# A Self-Study of a Nanobody on a DUF4124 Domain Protein

## The target and its site

The target is a DUF4124 domain-containing protein from Pseudomonadaceae; the sequence used may be one domain of it. Every structure and every binding effect described here is computed, and none has been measured in a laboratory.

Target sequence: MRILLLLACCGLSLPLQAEIYRWVDANGQVHFGERPRPGAETVEVRPQVIERDQRMRDGEADMQRLYEVRTAEREQRNAQLAERRRQQNARCQQLQQRLADFQRRTYWYEEDAQGRQVEVSPARVREAEAAVRQQIAEQC

The site combines three surfaces. Helices supply arginines (Arg91, Arg98, Arg124), a small hydrophobic patch (Ala128, Ala131, Val132) and the glutamines Gln135 and Gln139. A strand supplies the acidic run Glu110, Glu111 and Asp112. Loops add Trp108, Ala113 and Val120.

The binder is a nanobody, a single antibody domain, numbered here sequentially along its chain.

Starting binder sequence: QVQLVESGGGLVQAEGSLRLSCLVSGDTSGYKSEGWYRQAPGKQREFVARINNYFIILYADSVRGRFTISKDNSKKTLYLQMGSLQPEDTAVYYCRLKSGGDYWGQGTQVTVSS

Co-folded model of the target and the binder:
């Protein structure tokens, strides 16, 4: 049916209709408006004589679309929260591994301002280990 | 793509304090160290401070005891707390991230008046 309508576009004039756009904001909420926006989809509107059965079917379709968008918004929000948890877990694993390295490595070296490798004093190593422990306590 | 954005620069009186921030965004896989460099007018860019993945810190001798580098991994932010500022600390301060690549910020102006 839709393919035949596209093929017959030369002979038909459709009434000018106000376009309604639907989009999902950064918080996952659905909006409707008359202005085009990035990612917005047009909502098809047909000016017809409305029957009682058609009004009920249109209302049910609208409610289904809103439910689907709300479900998609919740799934997107849950995916964003899961990604934040994965990133935090990865940071915490890296910090724990660095802390374990202080127990494993005896000698520590770092480049000085001239690019030469110099041994890091035990006091500076203890300060660095304490800083890692503090990051773990604050972020893990 | 990695991006570094410095902030917190400005005009300050001698003996004053400033705190610089560097927001790190993008993929930083394999990064090894983060640091601050500065360039005064007519001079070469010089090292100020560096902190690595193990929080091992190095300072240039000219700033040791006055400046403190720190980082907050949860905010992806590198800090430079500058105290006891002197006119010779006047420079553009650059954030640097050394990882698989070598990345620099655009710089923030610090001006210390007498």
């Amino acid at each position: 049916m839709r393919i035949l309508l596209l093929l017959a576009c030369c002979g038909l004039s459709l009434p000018l209709q106000a376009e309604i756009y639907r989009w999902v904001d950064a918080n996952g909420q659905v909006h409707f408006g008359e202005r085009p926006r990035p990612g917005a989809e047009t909502v098809e509107v047909r000016p017809q004589v409305i029957e009682r059965d058609q009004r009920m079917r249109d209302g049910e379709a609208d409610m289904q679309r809103l439910y689907e968008v709300r479900t998609a918004e919740r799934e997107q929000r849950n995916a964003q929260l899961a990604e934040r948890r994965r990133q935090q877990n990865a940071r915490c694993q890296q910090l724990q591994q660095r802390l374990a390295d202080f127990q494993r490595r005896t000698y520590w070296y770092e480049e000085d301002a001239q690019g030469r490798q110099v041994e890091v004093s035990p006091a500076r190593v203890r300060e660095a280990e304490a800083a890692v422990r503090q990051q773990i306590a604050e972020q893990c | 793509q990695v991006q570094l954005v410095e902030s917190g620069g400005g005009l300050v009186q001698a003996e004053g304090s400033l705190r610089l921030s560097c927001l790190v965004s993008g993929d930083t896989s394999g990064y090894k160290s983060e640091g601050w460099y500065r360039q005064a007018p007519g001079k070469q860019r010089e090292f100020v401070a560096r902190i690595n993945n193990y929080f091992i810190i190095l300072y240039a001798d000219s700033v040791r005891g006055r400046f403190t580098i720190s980082k907050d991994n949860s905010k992806k932010t590198l800090y430079l707390q500058m105290g006891s500022l002197q006119p010779e600390d006047t420079a553009v301060y650059y954030c640097r991230l050394k990882s698989g690549g070598d990345y620099w910020g655009q710089g923030t102006q610090v001006t210390v008046s007498s």

In the starting model, the second binding loop, CDR2, makes most of the contacts. Binder residues Tyr54, Phe55, Ile56 and Leu58 pack on the target, the Arg50 side chain hydrogen-bonds to the backbone of target Glu111, and the backbone of Ile57 hydrogen-bonds to target Arg124. Each variant below is built on the running best, which changes only when a variant surpasses it.

## Position 55 and the helical patch

Problem: Binder Phe55, in CDR2, packs on target Ala128, Ala131, Val132 and Gln135. The substitution is phenylalanine 55 to proline. What becomes of the interface?

Solution: The variant scores far below the running best, which stays as it was. The model finds no placement it can trust, so no new contacts can be read. Proline has no aromatic ring, and losing that packing surface is a likely reason.

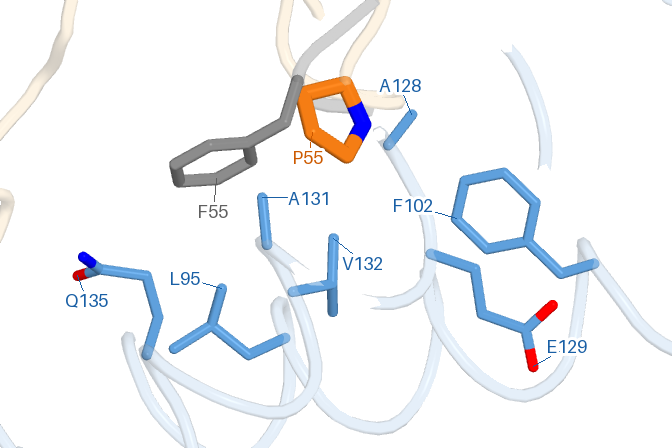
Phenylalanine 55 to proline, laid onto the earlier design's pose, near target Ala128, Ala131, Val132 and Gln135; the old side chain is gray, the new one orange and the target's residues blue. Only one of the repeated predictions is pictured each time, with dashes for its possible hydrogen bonds; the discussion ignores those that don't recur across predictions.

Problem: The same Phe55, with the same four target neighbours, now undergoes the substitution phenylalanine 55 to serine. Can a small polar side chain serve here?

Solution: This substitution is expected to hurt badly, and it is not kept. Again the predicted pose is unreliable. Serine is small and polar, so it probably offers too little to a patch lined by alanines and a valine.

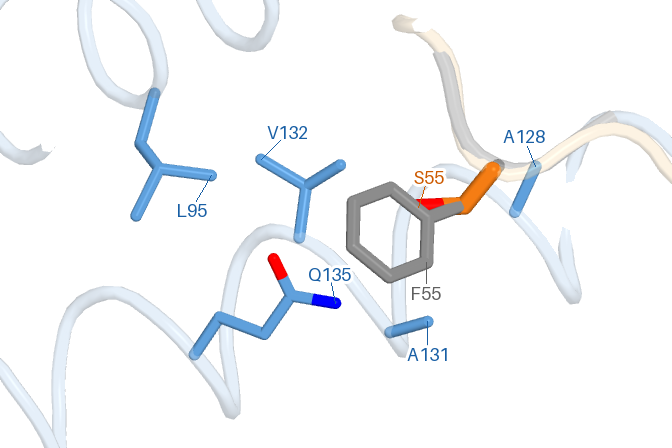
Phenylalanine 55 to serine, with target Leu95, Ala128, Ala131, Val132 and Gln135.

## Positions 56 and 55, side by side

Problem: Binder Ile56, the next residue in CDR2, packs on target Trp108 and Val120. The substitution is isoleucine 56 to phenylalanine. Does an aromatic ring suit this spot?

Solution: The modelled interaction gets stronger, and Phe56 joins the running best. It still meets Trp108 and Val120 and now also reaches Phe102, Val125 and Ala128. Elsewhere, binder Lys98 gains a salt bridge with target Glu111, while binder Asp72 loses its hydrogen bond to Gln139. The larger hydrophobic surface plausibly helps, though the Lys98 contact may contribute too.

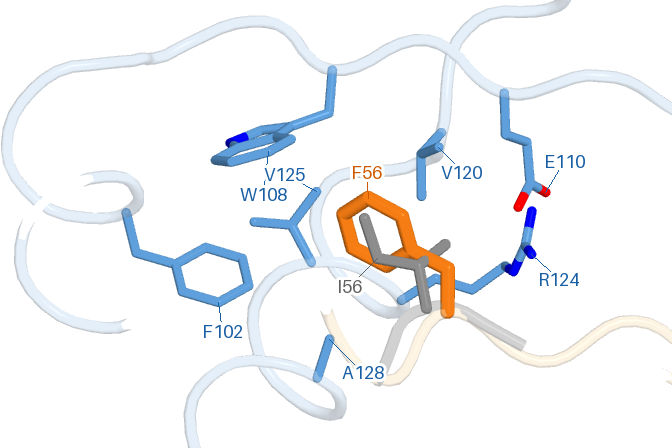
Isoleucine 56 to phenylalanine, with target Phe102, Trp108, Val120, Val125 and Ala128 among the residues drawn.

Problem: Back at Phe55, still packed on Ala128, Ala131, Val132 and Gln135, the substitution is phenylalanine 55 to isoleucine. Is being hydrophobic enough?

Solution: The modelled interface deteriorates sharply, and Phe55 stays. No dependable pose emerges. Isoleucine is hydrophobic but not aromatic, which suggests that greasiness alone does not meet the need here.

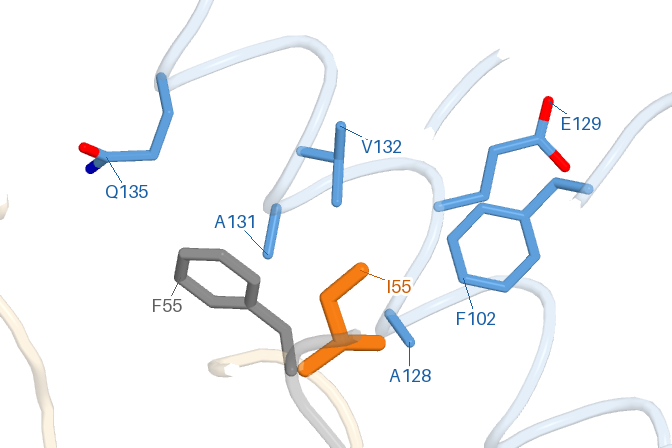
Phenylalanine 55 to isoleucine, laid onto the earlier design's pose, near target Ala128, Ala131, Val132 and Gln135.

Problem: The next substitution at this position keeps an aromatic side chain but enlarges it: phenylalanine 55 to tryptophan. Can the patch under Phe55 accommodate it?

Solution: The variant scores far below the running best and is dropped. The whole pose shifts: Trp55 leaves the patch and packs on target Arg98 instead. Binder Tyr54 gives up Arg98 and Asp101 for Arg105, and binder Asn52 gains a hydrogen bond to the backbone of Tyr109. Tryptophan's bulk may be too great for the original arrangement.

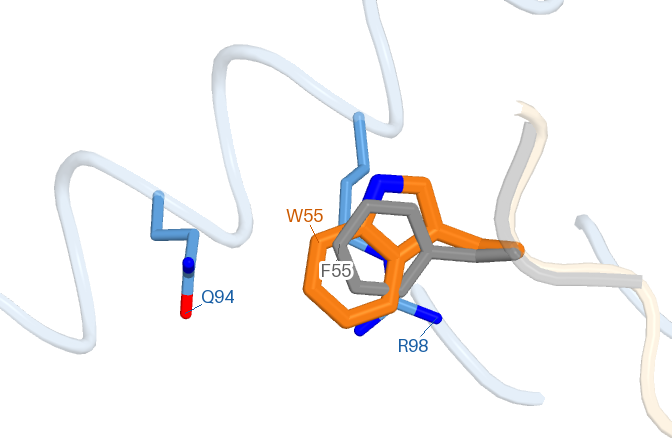
Phenylalanine 55 to tryptophan, with the old binder laid onto the new pose and target Gln94 and Arg98 drawn.

Problem: Binder Phe56 now packs on target Phe102, Trp108, Val120, Val125 and Ala128. The substitution is phenylalanine 56 to arginine. What does a long, charged side chain do among these neighbours?

Solution: It is expected to hurt severely, so Phe56 remains. The model offers no convincing placement. Putting a positive charge where a ring met mostly hydrophobic residues is the probable difficulty.

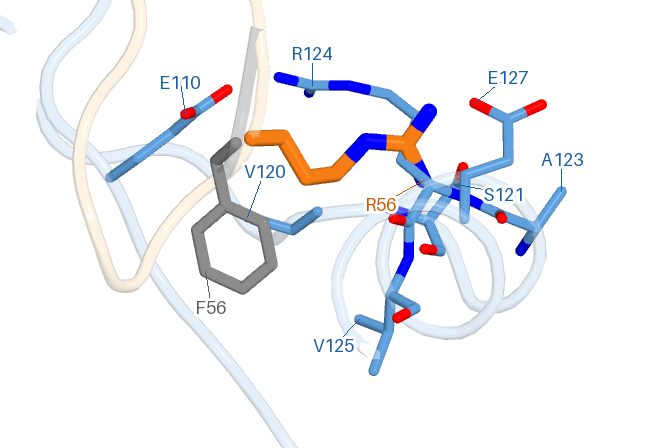
Phenylalanine 56 to arginine, laid onto the earlier design's pose, with target Glu110, Val120, Arg124 and Val125 among the residues drawn.

Problem: At position 55, where Phe55 covers Ala128, Ala131, Val132 and Gln135, the substitution is phenylalanine 55 to leucine. Does a flexible hydrophobic side chain fill in for the ring?

Solution: The modelled interaction gets much weaker, and the substitution is discarded. The pose cannot be trusted. Like isoleucine, leucine is hydrophobic without being aromatic, and that shared lack is a reasonable suspect.

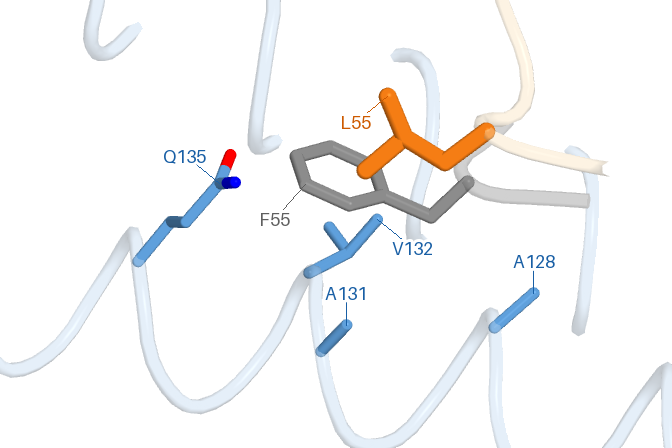
Phenylalanine 55 to leucine, with target Ala128, Ala131, Val132 and Gln135.

## Position 54, between arginine and aromatics

Problem: Binder Tyr54, in CDR2, packs on target Arg98, Asp101, Phe102 and Trp108 and hydrogen-bonds to Asp101. The substitution is tyrosine 54 to tryptophan. Is one large aromatic as good as another?

Solution: The variant scores below the running best, though without collapsing, and Tyr54 is retained. Trp54 keeps every listed contact, including the hydrogen bond to Asp101. The contacts therefore do not explain the loss.

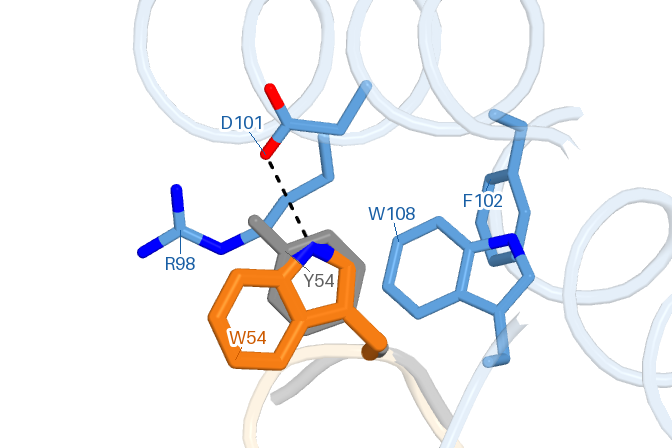
Tyrosine 54 to tryptophan, with target Arg98, Asp101, Phe102 and Trp108.

Problem: From the same tyrosine, with the same packing and hydrogen bond, the substitution is tyrosine 54 to asparagine. Can a compact polar group hold the position?

Solution: The modelled interface deteriorates drastically, and the running best is unchanged. No reliable pose results. Asparagine can form hydrogen bonds but lacks a ring, so lost aromatic packing is the likelier cause.

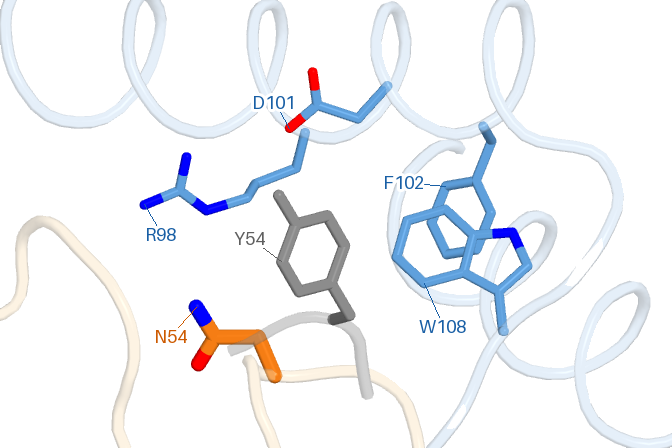
Tyrosine 54 to asparagine, laid onto the earlier design's pose, near target Arg98, Asp101, Phe102 and Trp108.

Problem: Now the substitution is tyrosine 54 to valine, exchanging a ring with a hydroxyl for a small hydrophobic group. What happens beside Arg98, Asp101, Phe102 and Trp108?

Solution: It is expected to hurt greatly and is not carried forward. The prediction gives no firm placement. Valine is smaller, and its side chain cannot hydrogen-bond to Asp101; either shortfall could matter.

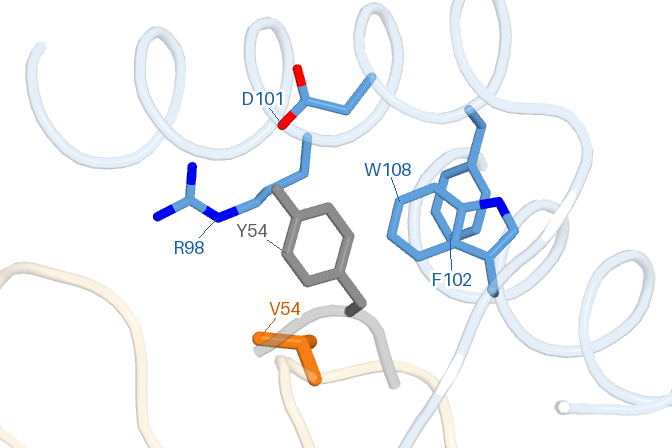
Tyrosine 54 to valine, laid onto the earlier design's pose, near target Arg98, Asp101, Phe102 and Trp108.

## Around the loop: positions 55, 58 and 56

Problem: Binder Phe55 still packs on Ala128, Ala131, Val132 and Gln135. The substitution is phenylalanine 55 to tyrosine, which adds a hydroxyl to the ring. Does the patch tolerate it?

Solution: The modelled interface improves, and Tyr55 enters the running best. It packs on Ala131, Val132 and Gln135, with Ala128 no longer listed. Binder Arg50 also comes near target Arg124, an unhelpful pairing of like charges. The ring is kept, and its added polarity may suit the edge near Gln135, but the contacts do not clearly account for the gain.

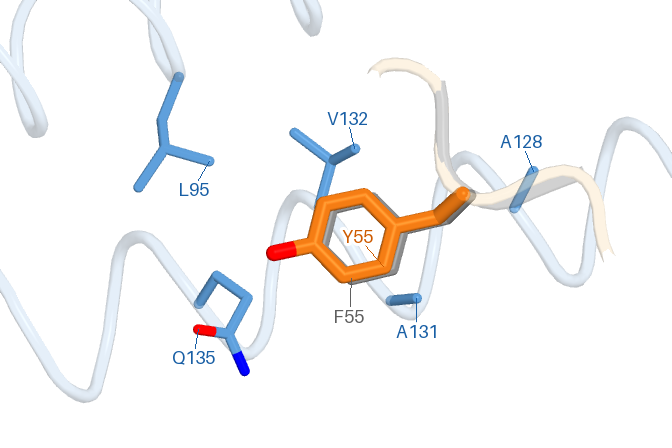
Phenylalanine 55 to tyrosine, with target Leu95, Ala128, Ala131, Val132 and Gln135.

Problem: Binder Leu58, near the end of CDR2, packs on target Asp112. The substitution is leucine 58 to methionine. Does this modest change matter?

Solution: The variant scores below the running best, and Leu58 stays. Met58 still packs on Asp112, but changes appear elsewhere: binder Phe47 loses Ala113, and Arg50 loses its salt bridge with Glu110. Binder Asn53 gains packing on Arg98, and Arg50 is no longer close to Arg124. The lost salt bridge is a plausible cost.

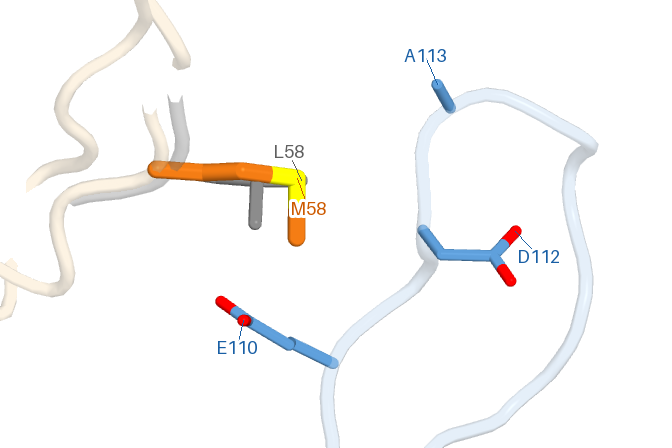
Leucine 58 to methionine, with target Glu110, Asp112 and Ala113.

Problem: Binder Phe56 packs on Phe102, Trp108, Val120, Val125 and Ala128. The substitution is phenylalanine 56 to tryptophan. Does a still larger ring system add more?

Solution: The modelled interaction gets far weaker, and Phe56 is kept. No credible pose survives. Since phenylalanine does well here, tryptophan's extra size is the natural suspect.

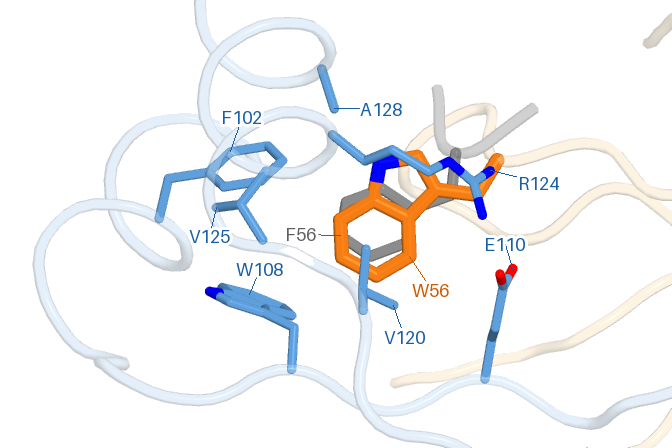
Phenylalanine 56 to tryptophan, with target Phe102, Trp108, Val120, Val125 and Ala128 among the residues drawn.

## Positions 54 and 53, near target Arg98

Problem: Tyr54 continues to pack on Arg98, Asp101, Phe102 and Trp108 and to hydrogen-bond to Asp101. The substitution is tyrosine 54 to glutamine. Is a longer polar side chain sufficient?

Solution: The variant scores far below the running best and is rejected. Its placement is too uncertain to interpret. Glutamine is polar but has no ring, which again points to missing aromatic packing.

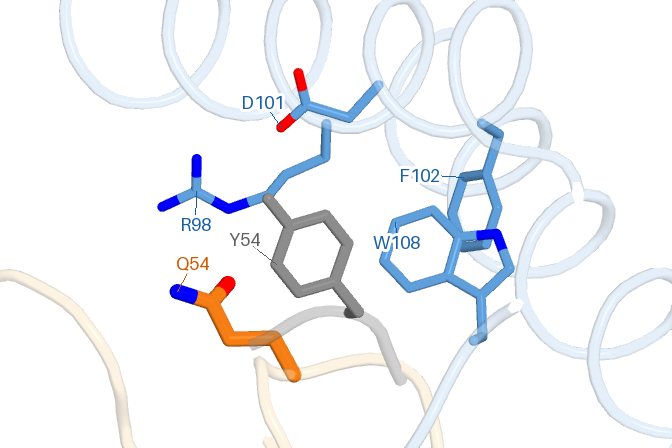
Tyrosine 54 to glutamine, laid onto the earlier design's pose, near target Arg98, Asp101, Phe102 and Trp108.

Problem: Binder Asn53, also in CDR2, makes only slight contact with target Arg98 in the running best. The substitution is asparagine 53 to aspartate. What does a negative charge change?

Solution: It is expected to help, and Asp53 is carried forward. The new side chain forms a salt bridge with Arg98, and binder Arg50 no longer sits close to target Arg124. Opposite charges attract, so the salt bridge is the probable source of the gain.

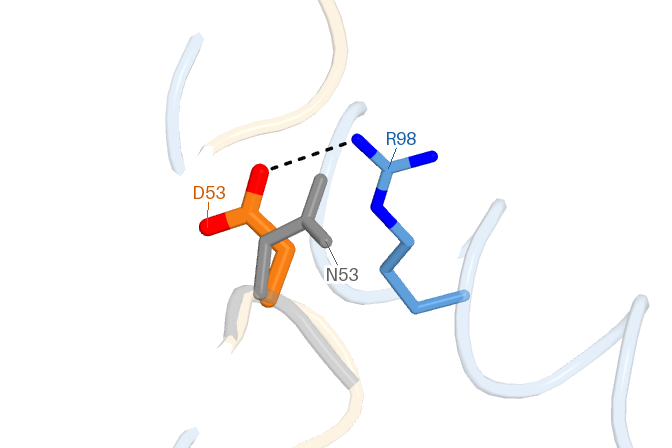
Asparagine 53 to aspartate, with target Arg98.

Problem: With Asp53 in place, Tyr54 keeps its packing and its hydrogen bond to Asp101. The substitution is tyrosine 54 to threonine, which retains a hydroxyl but removes the ring. Is the hydroxyl enough?

Solution: The modelled interface deteriorates severely, and Tyr54 stays. The model commits to no clear pose. The missing ring is the likely reason, since threonine still carries a hydroxyl.

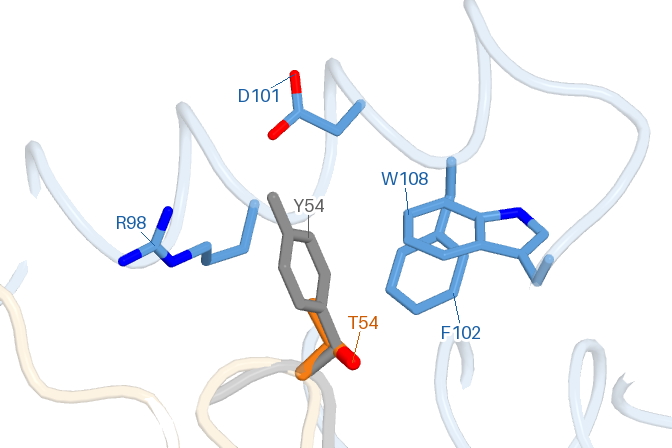
Tyrosine 54 to threonine, laid onto the earlier design's pose, near target Arg98, Asp101, Phe102 and Trp108.

## The finished interface and its lessons

The overall best is the design carrying isoleucine 56 to phenylalanine, phenylalanine 55 to tyrosine and asparagine 53 to aspartate. It scores far above the starting design, and its predicted pose is confident.

Final binder sequence: QVQLVESGGGLVQAEGSLRLSCLVSGDTSGYKSEGWYRQAPGKQREFVARINDYYFILYADSVRGRFTISKDNSKKTLYLQMGSLQPEDTAVYYCRLKSGGDYWGQGTQVTVSS

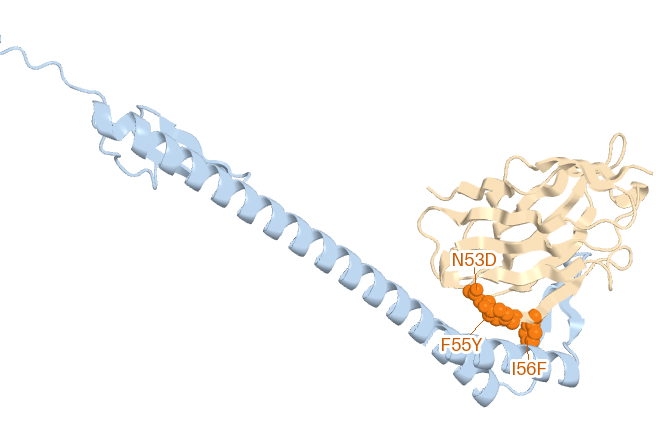
The whole final complex, with the target pale blue, the binder pale orange and the side chains that differ from the start shown as orange spheres.

The predictions favor a binder that lays an aromatic CDR2 across this site. Position 54 wants tyrosine: tryptophan is a weaker substitute, and the smaller or non-aromatic side chains tried all fare far worse. Position 55 wants a single ring, with tyrosine preferred to phenylalanine; proline, serine, isoleucine, leucine and tryptophan are best avoided. Position 56 favors phenylalanine over isoleucine, while arginine and tryptophan are predicted to be very poor there.

Charge matters around these rings. An acidic side chain at position 53 suits target Arg98. In the final model, binder Arg50 and Lys98 form salt bridges with target Glu110 and Glu111, so basic residues seem well placed there, although neither was varied. Leucine at position 58 is preferred to methionine, the only alternative tried. Each of these preferences was tested within one evolving design, and may not hold in a different binder or pose.